Antibody Fv variants against a YcfA-like protein

The surface of the YcfA-like protein covered by this antibody Fv consists of one face of a helix near the N-terminus, together with neighbouring strands and loops. It mixes aliphatic and aromatic side chains with acidic ones.

Target sequence: MGAGFYDKVIEILLLYGCNFERQGKGSHEIWYSPITDRKFPVAVTIESRHTANGIFKQAGIDEKI

Starting Fv: VH: QVQLVQSGAEVKKPGASVKVSCKGSGYDFIRGYIHWVRQAPGQRLEWIGEIAPKIGNPKYNQKFKGRVTLTVDISASTAYMELSSLRSEDTAVYYCARGRFSGGITIDIWGQGTLVTVSS VL: DVVMTQSPLSLPVTPGEPASISCRSSQSFVGRLRSWSLNWYLQKPGQSPQLLIYGVSNRFSGVPDRFSGSGSGTDFTLKISRVEAEDVGVYYCMQLFQSPLTFGQGTKVEIK

Folding the sequences together gives this model.
Amino acid sequence: MGAGFYDKVIEILLLYGCNFERQGKGSHEIWYSPITDRKFPVAVTIESRHTANGIFKQAGIDEKI
Amino acid sequence: QVQLVQSGAEVKKPGASVKVSCKGSGYDFIRGYIHWVRQAPGQRLEWIGEIAPKIGNPKYNQKFKGRVTLTVDISASTAYMELSSLRSEDTAVYYCARGRFSGGITIDIWGQGTLVTVSS
Amino acid sequence: DVVMTQSPLSLPVTPGEPASISCRSSQSFVGRLRSWSLNWYLQKPGQSPQLLIYGVSNRFSGVPDRFSGSGSGTDFTLKISRVEAEDVGVYYCMQLFQSPLTFGQGTKVEIK
Repeated sequence: MGAGFYDKVIEILLLYGCNFERQGKGSHEIWYSPITDRKFPVAVTIESRHTANGIFKQAGIDEKI
Repeated sequence: QVQLVQSGAEVKKPGASVKVSCKGSGYDFIRGYIHWVRQAPGQRLEWIGEIAPKIGNPKYNQKFKGRVTLTVDISASTAYMELSSLRSEDTAVYYCARGRFSGGITIDIWGQGTLVTVSS
Repeated sequence: DVVMTQSPLSLPVTPGEPASISCRSSQSFVGRLRSWSLNWYLQKPGQSPQLLIYGVSNRFSGVPDRFSGSGSGTDFTLKISRVEAEDVGVYYCMQLFQSPLTFGQGTKVEIK
């Protein structure tokens, strides 16, 4: 399916109103969080829960997987 | 069985407002977001906006900015779309639909539609 | 806005024959999410739209395997290998990646 945790990360980002903004460098995507009013990078390959939870923290999302 | 059930048809005059409700059942309402889409007679489907129930933050098609308000009552598992300053070209069937991500972005469950007729 | 352009807009078919519907987007998006942001819907007469294909090529639950989706970049295709009478209606492609979300014009499939 998705590589590692990417699908789970996207599911949660969307539930909190985040959206894709643009393609970033390499395989990174740039997302926007309405919680922080800031953009943040999301790797397409996410191999660890630590990385996934770091993305949630950047988005201002208080969840861990 | 996952369902979205919408309020009944409405007839309105130009300049009035309409508020359509969309009640979800059979799933955890905060685990999906709600899209609103309309279809004027003989026309394509047109996206109005979406709202994530967990934070209540709507996103709007800029075409409708200033006239549409999306809200959610989580305790009632119900989403609402209010469209103001109605015009005859707003005559359409209005749908709500559940969005989620599961191996891809889906808008998988649709309400039955609510006909809004705007005539003088 | 991303413009989705379908062809043909009208598709009379004989039951048992194949059908093919094209959808072209005005923008090409590279990335995992973009590859999964193109859906196909069928709206049967008098009904709400129903999801057929999500993420370009994934058949939604309960959709017969005569339906298939393919494509990349800006060009996408829905194929029906053998059209049945129950397949009549209007088919829409939809991009779900970039706001505002947009639909194609629709392709009306009908029995001739």

Antibody residues carry the prefix H: or L: for the heavy or light chain, and target residues have no prefix. Numbering is sequential along each chain. At the start, H:Phe101 of CDR-H3 lies across Asp7, Ile10, Glu11 and Leu14 of the helix, and H:Arg31 of CDR-H1 forms a salt bridge with Glu11. CDR-H2 covers Tyr16, Asn19 and Pro34, while the light chain meets Tyr6, Phe20 and Val44.

Nothing here is measured: the structures are predicted, and a computational model judges each change in binding. Each variant is compared with its parent, the best design up to that point.

1. H:Tyr33Arg, in CDR-H1, is predicted to be beneficial. The tyrosine simply rests against Leu14. Arginine keeps that contact, reaches Gly17 and forms hydrogen bonds to the backbone of Leu14 and Cys18. Nearby, H:Lys54 gains contact with Leu15, and H:Asn57 replaces H:Lys59 as a hydrogen-bond partner of the Gly17 backbone. The C-terminal end of a helix typically exposes carbonyl oxygens, so a flexible, positively charged side chain plausibly suits this site. The variant becomes the parent.

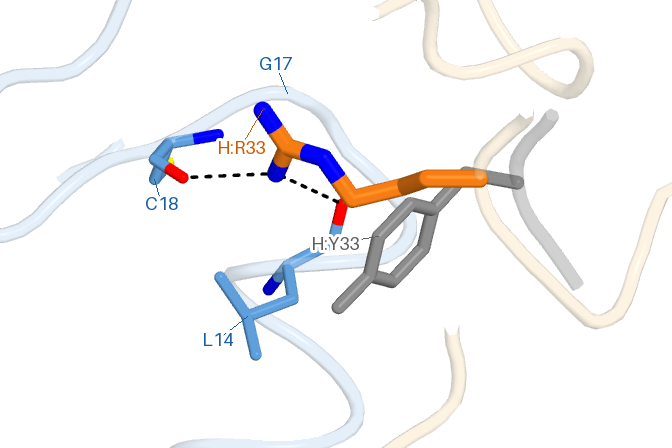
H:Tyr33Arg, with the old side chain in gray, the new one in orange, and target residues Leu14, Gly17 and Cys18 in blue. Here and below, any dashes link polar atoms that lie close in one sampled model; a bond that most other predictions lack is treated as absent in the text.

2. With H:Ala52Tyr, in CDR-H2, the modelled interaction gets much weaker. Alanine only grazes Leu14, Leu15 and Gly17, whereas tyrosine presses on Gly17 and the antibody shifts on the target. Contacts with Leu15 and Tyr16 are lost, along with the H:Asn57 hydrogen bond, and new ones with Pro34, Trp31 and Asp7 do not compensate. The ring seems too large for the space, and alanine stays.

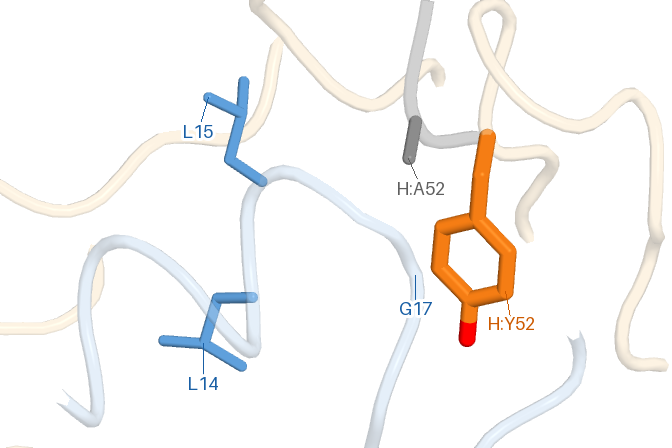
H:Ala52Tyr beside target residues Leu14, Leu15 and Gly17.

3. L:Trp36Ser, in CDR-L1, is superior by the score. Tryptophan touches Ile10, while serine has no persistent contact with the target. Its neighbours, however, gain contacts: L:Leu33 reaches Trp31, and L:Arg34 settles against Phe20 and Gln23. Removing the bulky indole may let the rest of the loop fit more closely, outweighing the contact given up. The serine is carried forward.

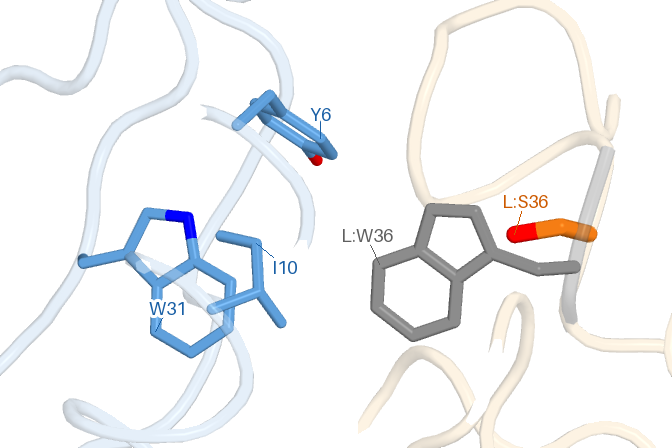
L:Trp36Ser with Tyr6, Ile10 and Trp31 of the target.

4. L:Phe97Lys, in CDR-L3, is expected to hurt binding. Lysine lies against Phe20, which the parent's phenylalanine only brushes, but the contacts of CDR-L1 change too. L:Arg34 leaves Phe20 and Gln23 and takes over the Asp7 salt bridge from L:Arg32. An extra positive charge near these arginines may disturb their arrangement. The parent is retained.

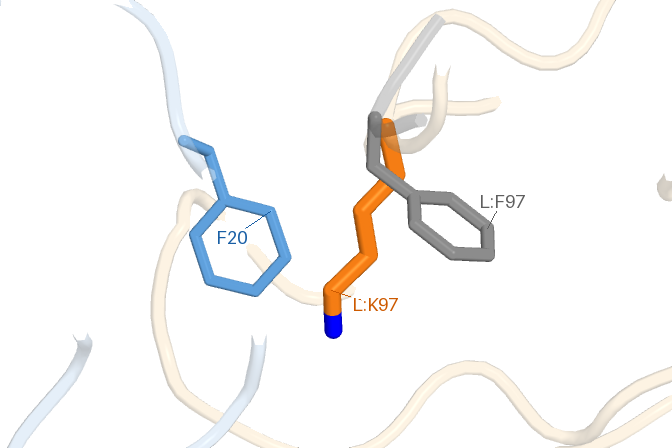
L:Phe97Lys next to target residue Phe20.

5. L:Arg34Gln, in CDR-L1, is predicted to be neutral. Arginine contacts Phe20 and Gln23, and glutamine keeps only the Phe20 contact. Neither the positive charge nor the reach to Gln23 appears essential, at least when another flexible, polar side chain fills the position. With no clear gain, arginine stays.

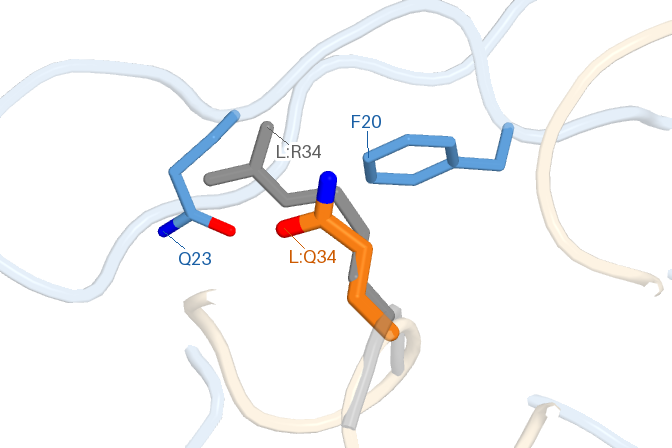
L:Arg34Gln with target residues Phe20 and Gln23.

6. The CDR-H3 variant H:Phe101Arg is predicted to bind more weakly. Phenylalanine spans the helix face from Asp7 to Leu14. Arginine still touches Ile10 and Glu11 and forms a salt bridge with Asp7, but gives up Leu14. Elsewhere, H:Ile105 meets Leu14 and H:Lys59 pairs with Glu21. Exposed salt bridges pay a price in lost hydration, and these probably cannot replace a flat ring covering nonpolar surface. The substitution is dropped.

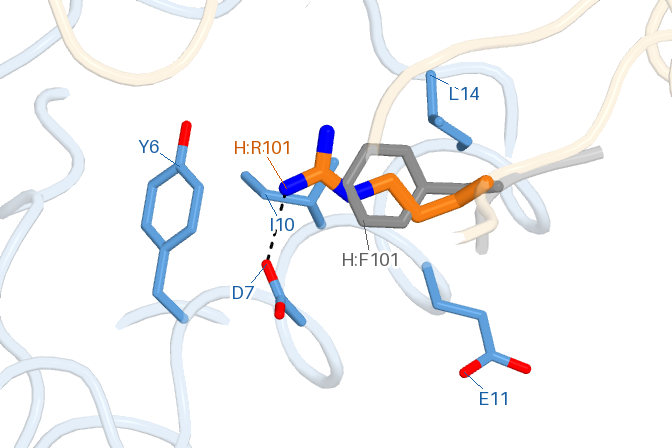
H:Phe101Arg against Tyr6, Asp7, Ile10, Glu11 and Leu14 of the target.

7. L:Leu33Glu, in CDR-L1, is predicted to be strongly deleterious. Leucine nestles against Phe20 and Trp31, with its backbone hydrogen-bonded to Glu29. Glutamate holds none of these contacts, and the loss spreads along the loop: L:Arg32 lets go of Tyr6 and Asp7, and L:Arg34 of Phe20. A carboxylate is presumably costly to bury among aromatic rings, especially near an acidic residue. The parent is unchanged.

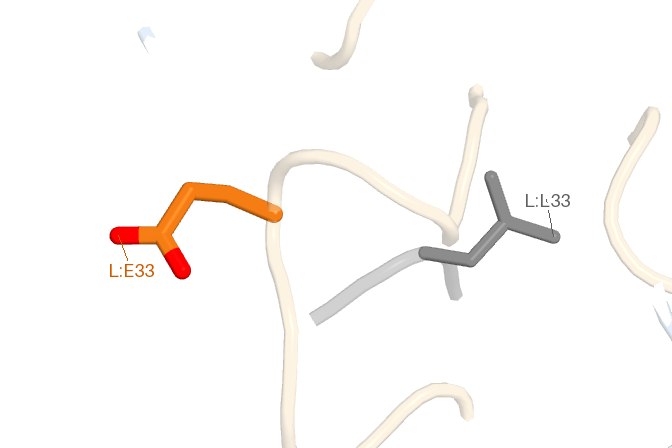
L:Leu33Glu, with the parent superimposed on the new pose and no target residue near enough to draw.

8. H:Thr106Arg, in CDR-H3, leaves the modelled interaction about as strong as before. Neither side chain engages the target consistently, which probably explains why the added size and charge are tolerated. A hydrogen bond appears between the L:Leu33 backbone and Tyr6 without evident benefit. Threonine is kept.

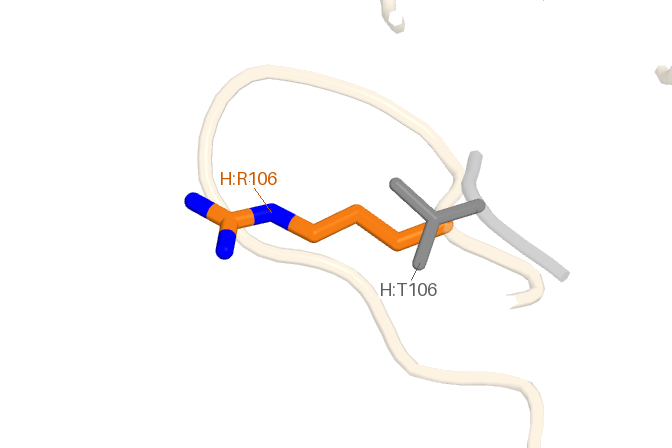
H:Thr106Arg, with no target residue within drawing range.

9. L:Arg34Tyr is far inferior by the score. Tyrosine keeps the Phe20 contact and loses Gln23, just as glutamine does without penalty, so the contacts alone do not explain the result. One possibility is that a broad, rigid ring fits this part of CDR-L1 less readily than a flexible chain. The variant is set aside.

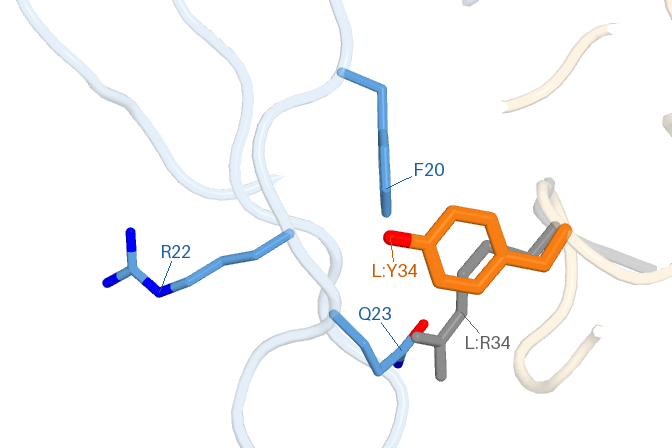
L:Arg34Tyr near target residues Phe20, Arg22 and Gln23.

10. L:Arg34Phe is predicted to bind much more weakly than the parent. Phenylalanine loses the arginine's contacts with Phe20 and Gln23 and finds no lasting replacement. Together with the tyrosine and glutamine variants, this points to the ring as the likely difficulty, more than the hydroxyl or the missing charge. Arginine remains.

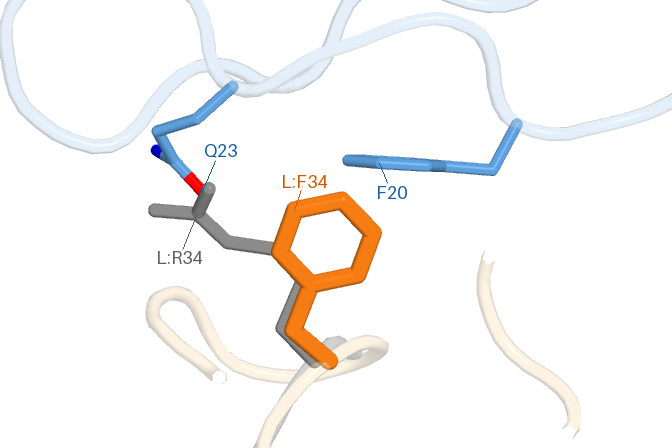
L:Arg34Phe shown with Phe20 and Gln23 of the target.

11. With L:Leu33Tyr, the modelled interaction gets stronger. Tyrosine preserves the leucine's contacts with Phe20 and Trp31 and extends to Ile10, while its backbone hydrogen-bonds to Tyr6 as well as Glu29. L:Arg34 loses Gln23, a contact that already seems dispensable. The larger ring probably fills the hydrophobic patch between helix and strands more completely. This variant becomes the parent.

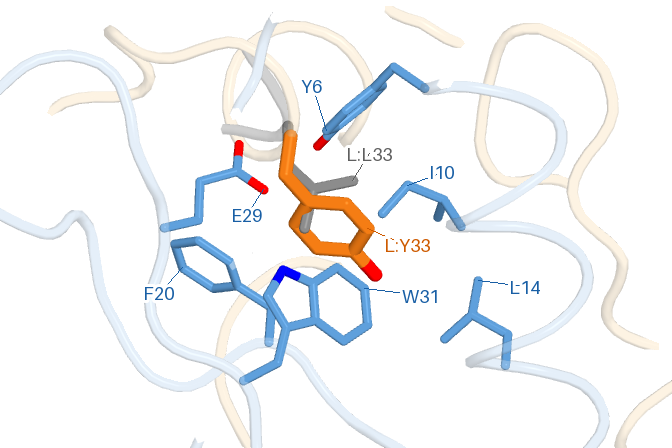
L:Leu33Tyr among target residues Tyr6, Ile10, Leu14, Phe20, Glu29 and Trp31.

12. L:Tyr33Val is expected to hurt binding considerably. Valine touches Phe20, Gln23 and Glu29, but lacks the tyrosine's contacts with Ile10 and Trp31 and its backbone hydrogen bonds. L:Arg32 also loses its bond to the Val44 backbone, and H:Phe101 its contact with Glu11. Hydrophobicity alone appears insufficient, since a short, branched side chain does not span the patch. Tyrosine is retained.

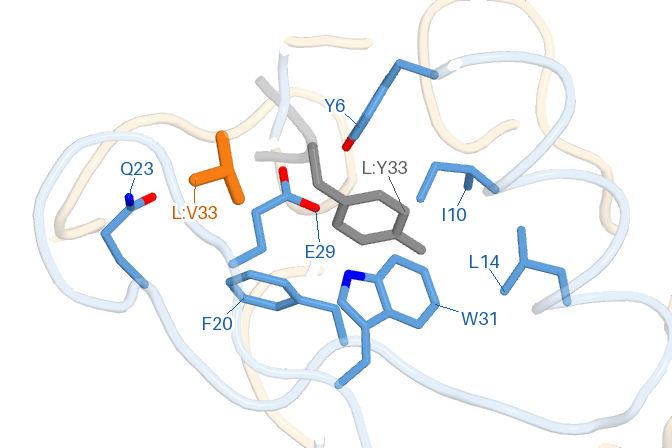
L:Tyr33Val with target residues including Ile10, Phe20, Gln23, Glu29 and Trp31.

13. H:Gly32Leu, in CDR-H1, is level with the parent by the score. Glycine has only a glancing contact with Leu15, and leucine finds no stable partner on the target. H:Arg33 gains a hydrogen bond to the Gly17 backbone and H:Lys54 meets Leu15, while H:Phe101 loses Glu11. These adjustments may cancel or simply matter little. Glycine stays.

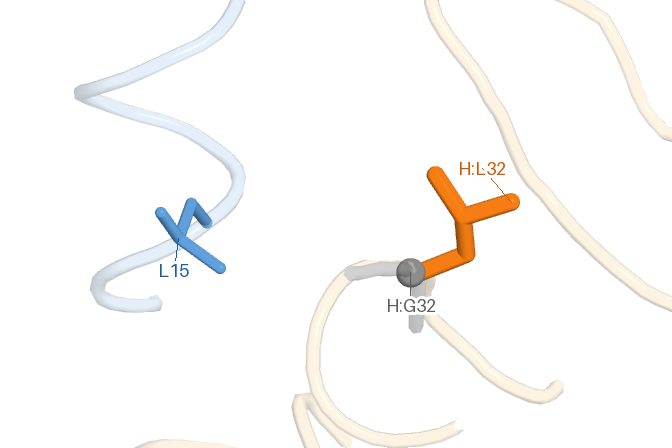
H:Gly32Leu beside target residue Leu15.

14. L:Leu101Tyr, in CDR-L3, makes no appreciable difference to predicted binding. Neither leucine nor tyrosine maintains contact with the target, so the added ring and hydroxyl apparently have nothing to recognise. The substitution is not carried forward.

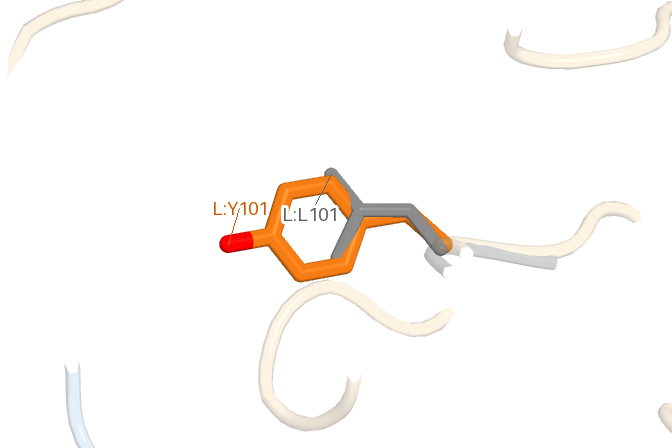
L:Leu101Tyr, with no target residue close enough to appear.

15. H:Arg33Lys is predicted to be neutral. Lysine stays against Leu14 but lacks the arginine's hydrogen bonds to the Leu14 and Cys18 backbone, while H:Arg31 gains a salt bridge with Glu11. This qualifies the first variant: arginine's advantage over tyrosine may owe more to charge and flexibility than to those particular bonds, although the salt bridge could mask a loss. The parent keeps arginine.

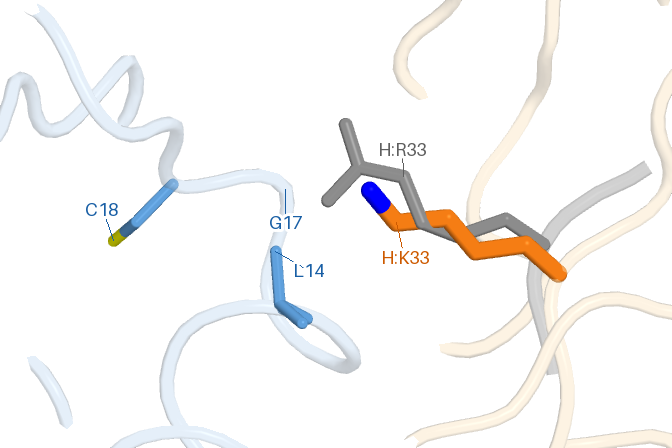
H:Arg33Lys with Leu14, Gly17 and Cys18 of the target.

16. H:Gly103His, in CDR-H3, is expected neither to help nor to hurt. Both residues merely skim Asp7. The position seems to lie at the rim of the interface, where an imidazole can be accommodated without adding a useful interaction. Glycine is kept.

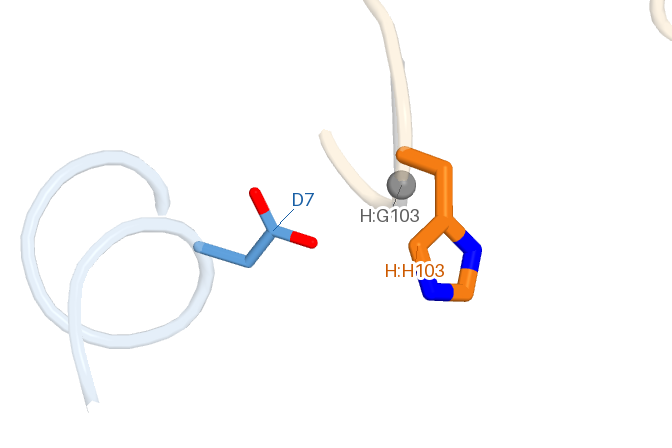
H:Gly103His near target residue Asp7.

17. The CDR-H2 variant H:Lys59Tyr is predicted to bind about as tightly as the parent. Tyrosine retains the contact with Asn19 and adds a hydrogen bond to the Gly17 backbone, and H:Arg33 gains bonds to that backbone and to Asn19. Such polar contacts may do little more than replace bonds to water. Lysine remains in place.

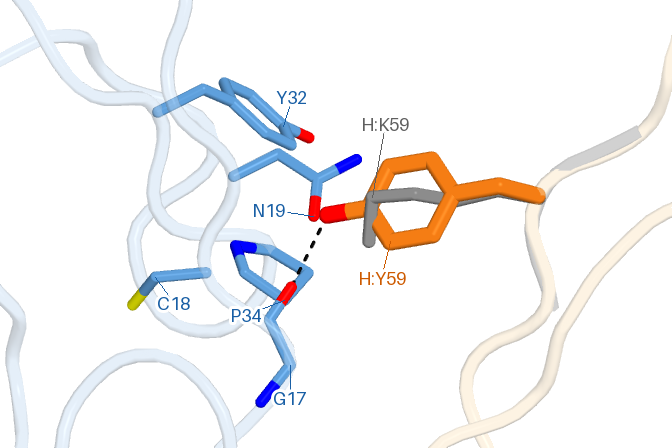
H:Lys59Tyr with target residues Gly17, Cys18, Asn19, Tyr32 and Pro34.

18. L:Arg32Phe, in CDR-L1, is inferior by the score. Both side chains lie against Tyr6 and Val44, but only arginine forms a salt bridge with Asp7 and a hydrogen bond to the Val44 backbone. Because the nonpolar contacts survive, the missing polar interactions are the likely cause. Arginine is retained.

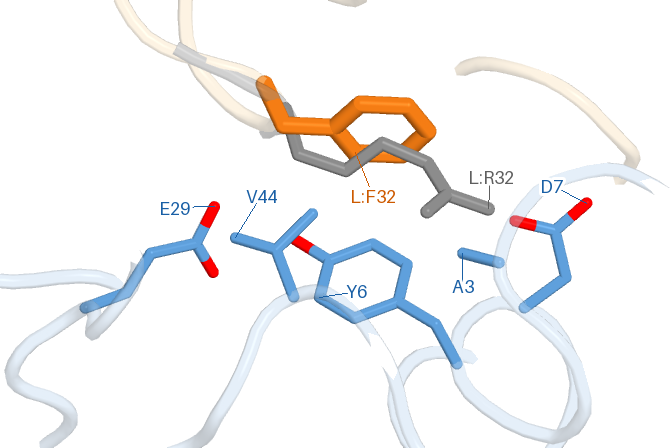
L:Arg32Phe among target residues Ala3, Tyr6, Asp7, Glu29 and Val44.

The best design of the series is variant 11, which carries H:Tyr33Arg + L:Leu33Tyr + L:Trp36Ser. It is far superior to the starting Fv by the score, and its interface is predicted with confidence.

Final Fv: VH: QVQLVQSGAEVKKPGASVKVSCKGSGYDFIRGRIHWVRQAPGQRLEWIGEIAPKIGNPKYNQKFKGRVTLTVDISASTAYMELSSLRSEDTAVYYCARGRFSGGITIDIWGQGTLVTVSS VL: DVVMTQSPLSLPVTPGEPASISCRSSQSFVGRYRSSSLNWYLQKPGQSPQLLIYGVSNRFSGVPDRFSGSGSGTDFTLKISRVEAEDVGVYYCMQLFQSPLTFGQGTKVEIK

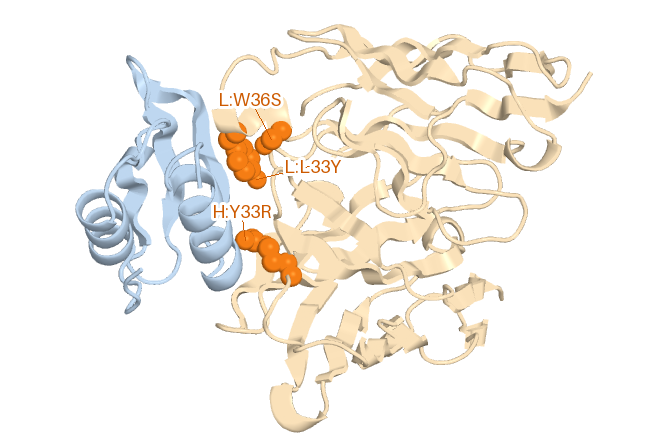
The whole final complex, with the target in pale blue, the Fv in pale orange, and side chains that differ from the start as orange spheres.

Against this target, the predictions favour aromatic rings on the hydrophobic surface, flanked by positively charged side chains. Phenylalanine at H:101 covers the helix around Ile10 and Leu14, and tyrosine at L:33 spans Ile10, Phe20 and Trp31. Arginine at L:32 combines contact with Tyr6 with polar bonds to Asp7 and the Val44 backbone, while either arginine or lysine at H:33 suits the end of the helix. The supporting positions do best with small residues, alanine at H:52 and serine at L:36, and with a flexible polar one, arginine or glutamine, at L:34.

The predictions disfavour bulky rings at H:52, L:34 and L:36, glutamate or valine at L:33, phenylalanine at L:32, and a basic residue in place of phenylalanine at H:101 or L:97. The larger side chains tried at the peripheral positions H:32, H:103, H:106 and L:101 bring no computed gain, and neither does extra hydrogen bonding around H:59.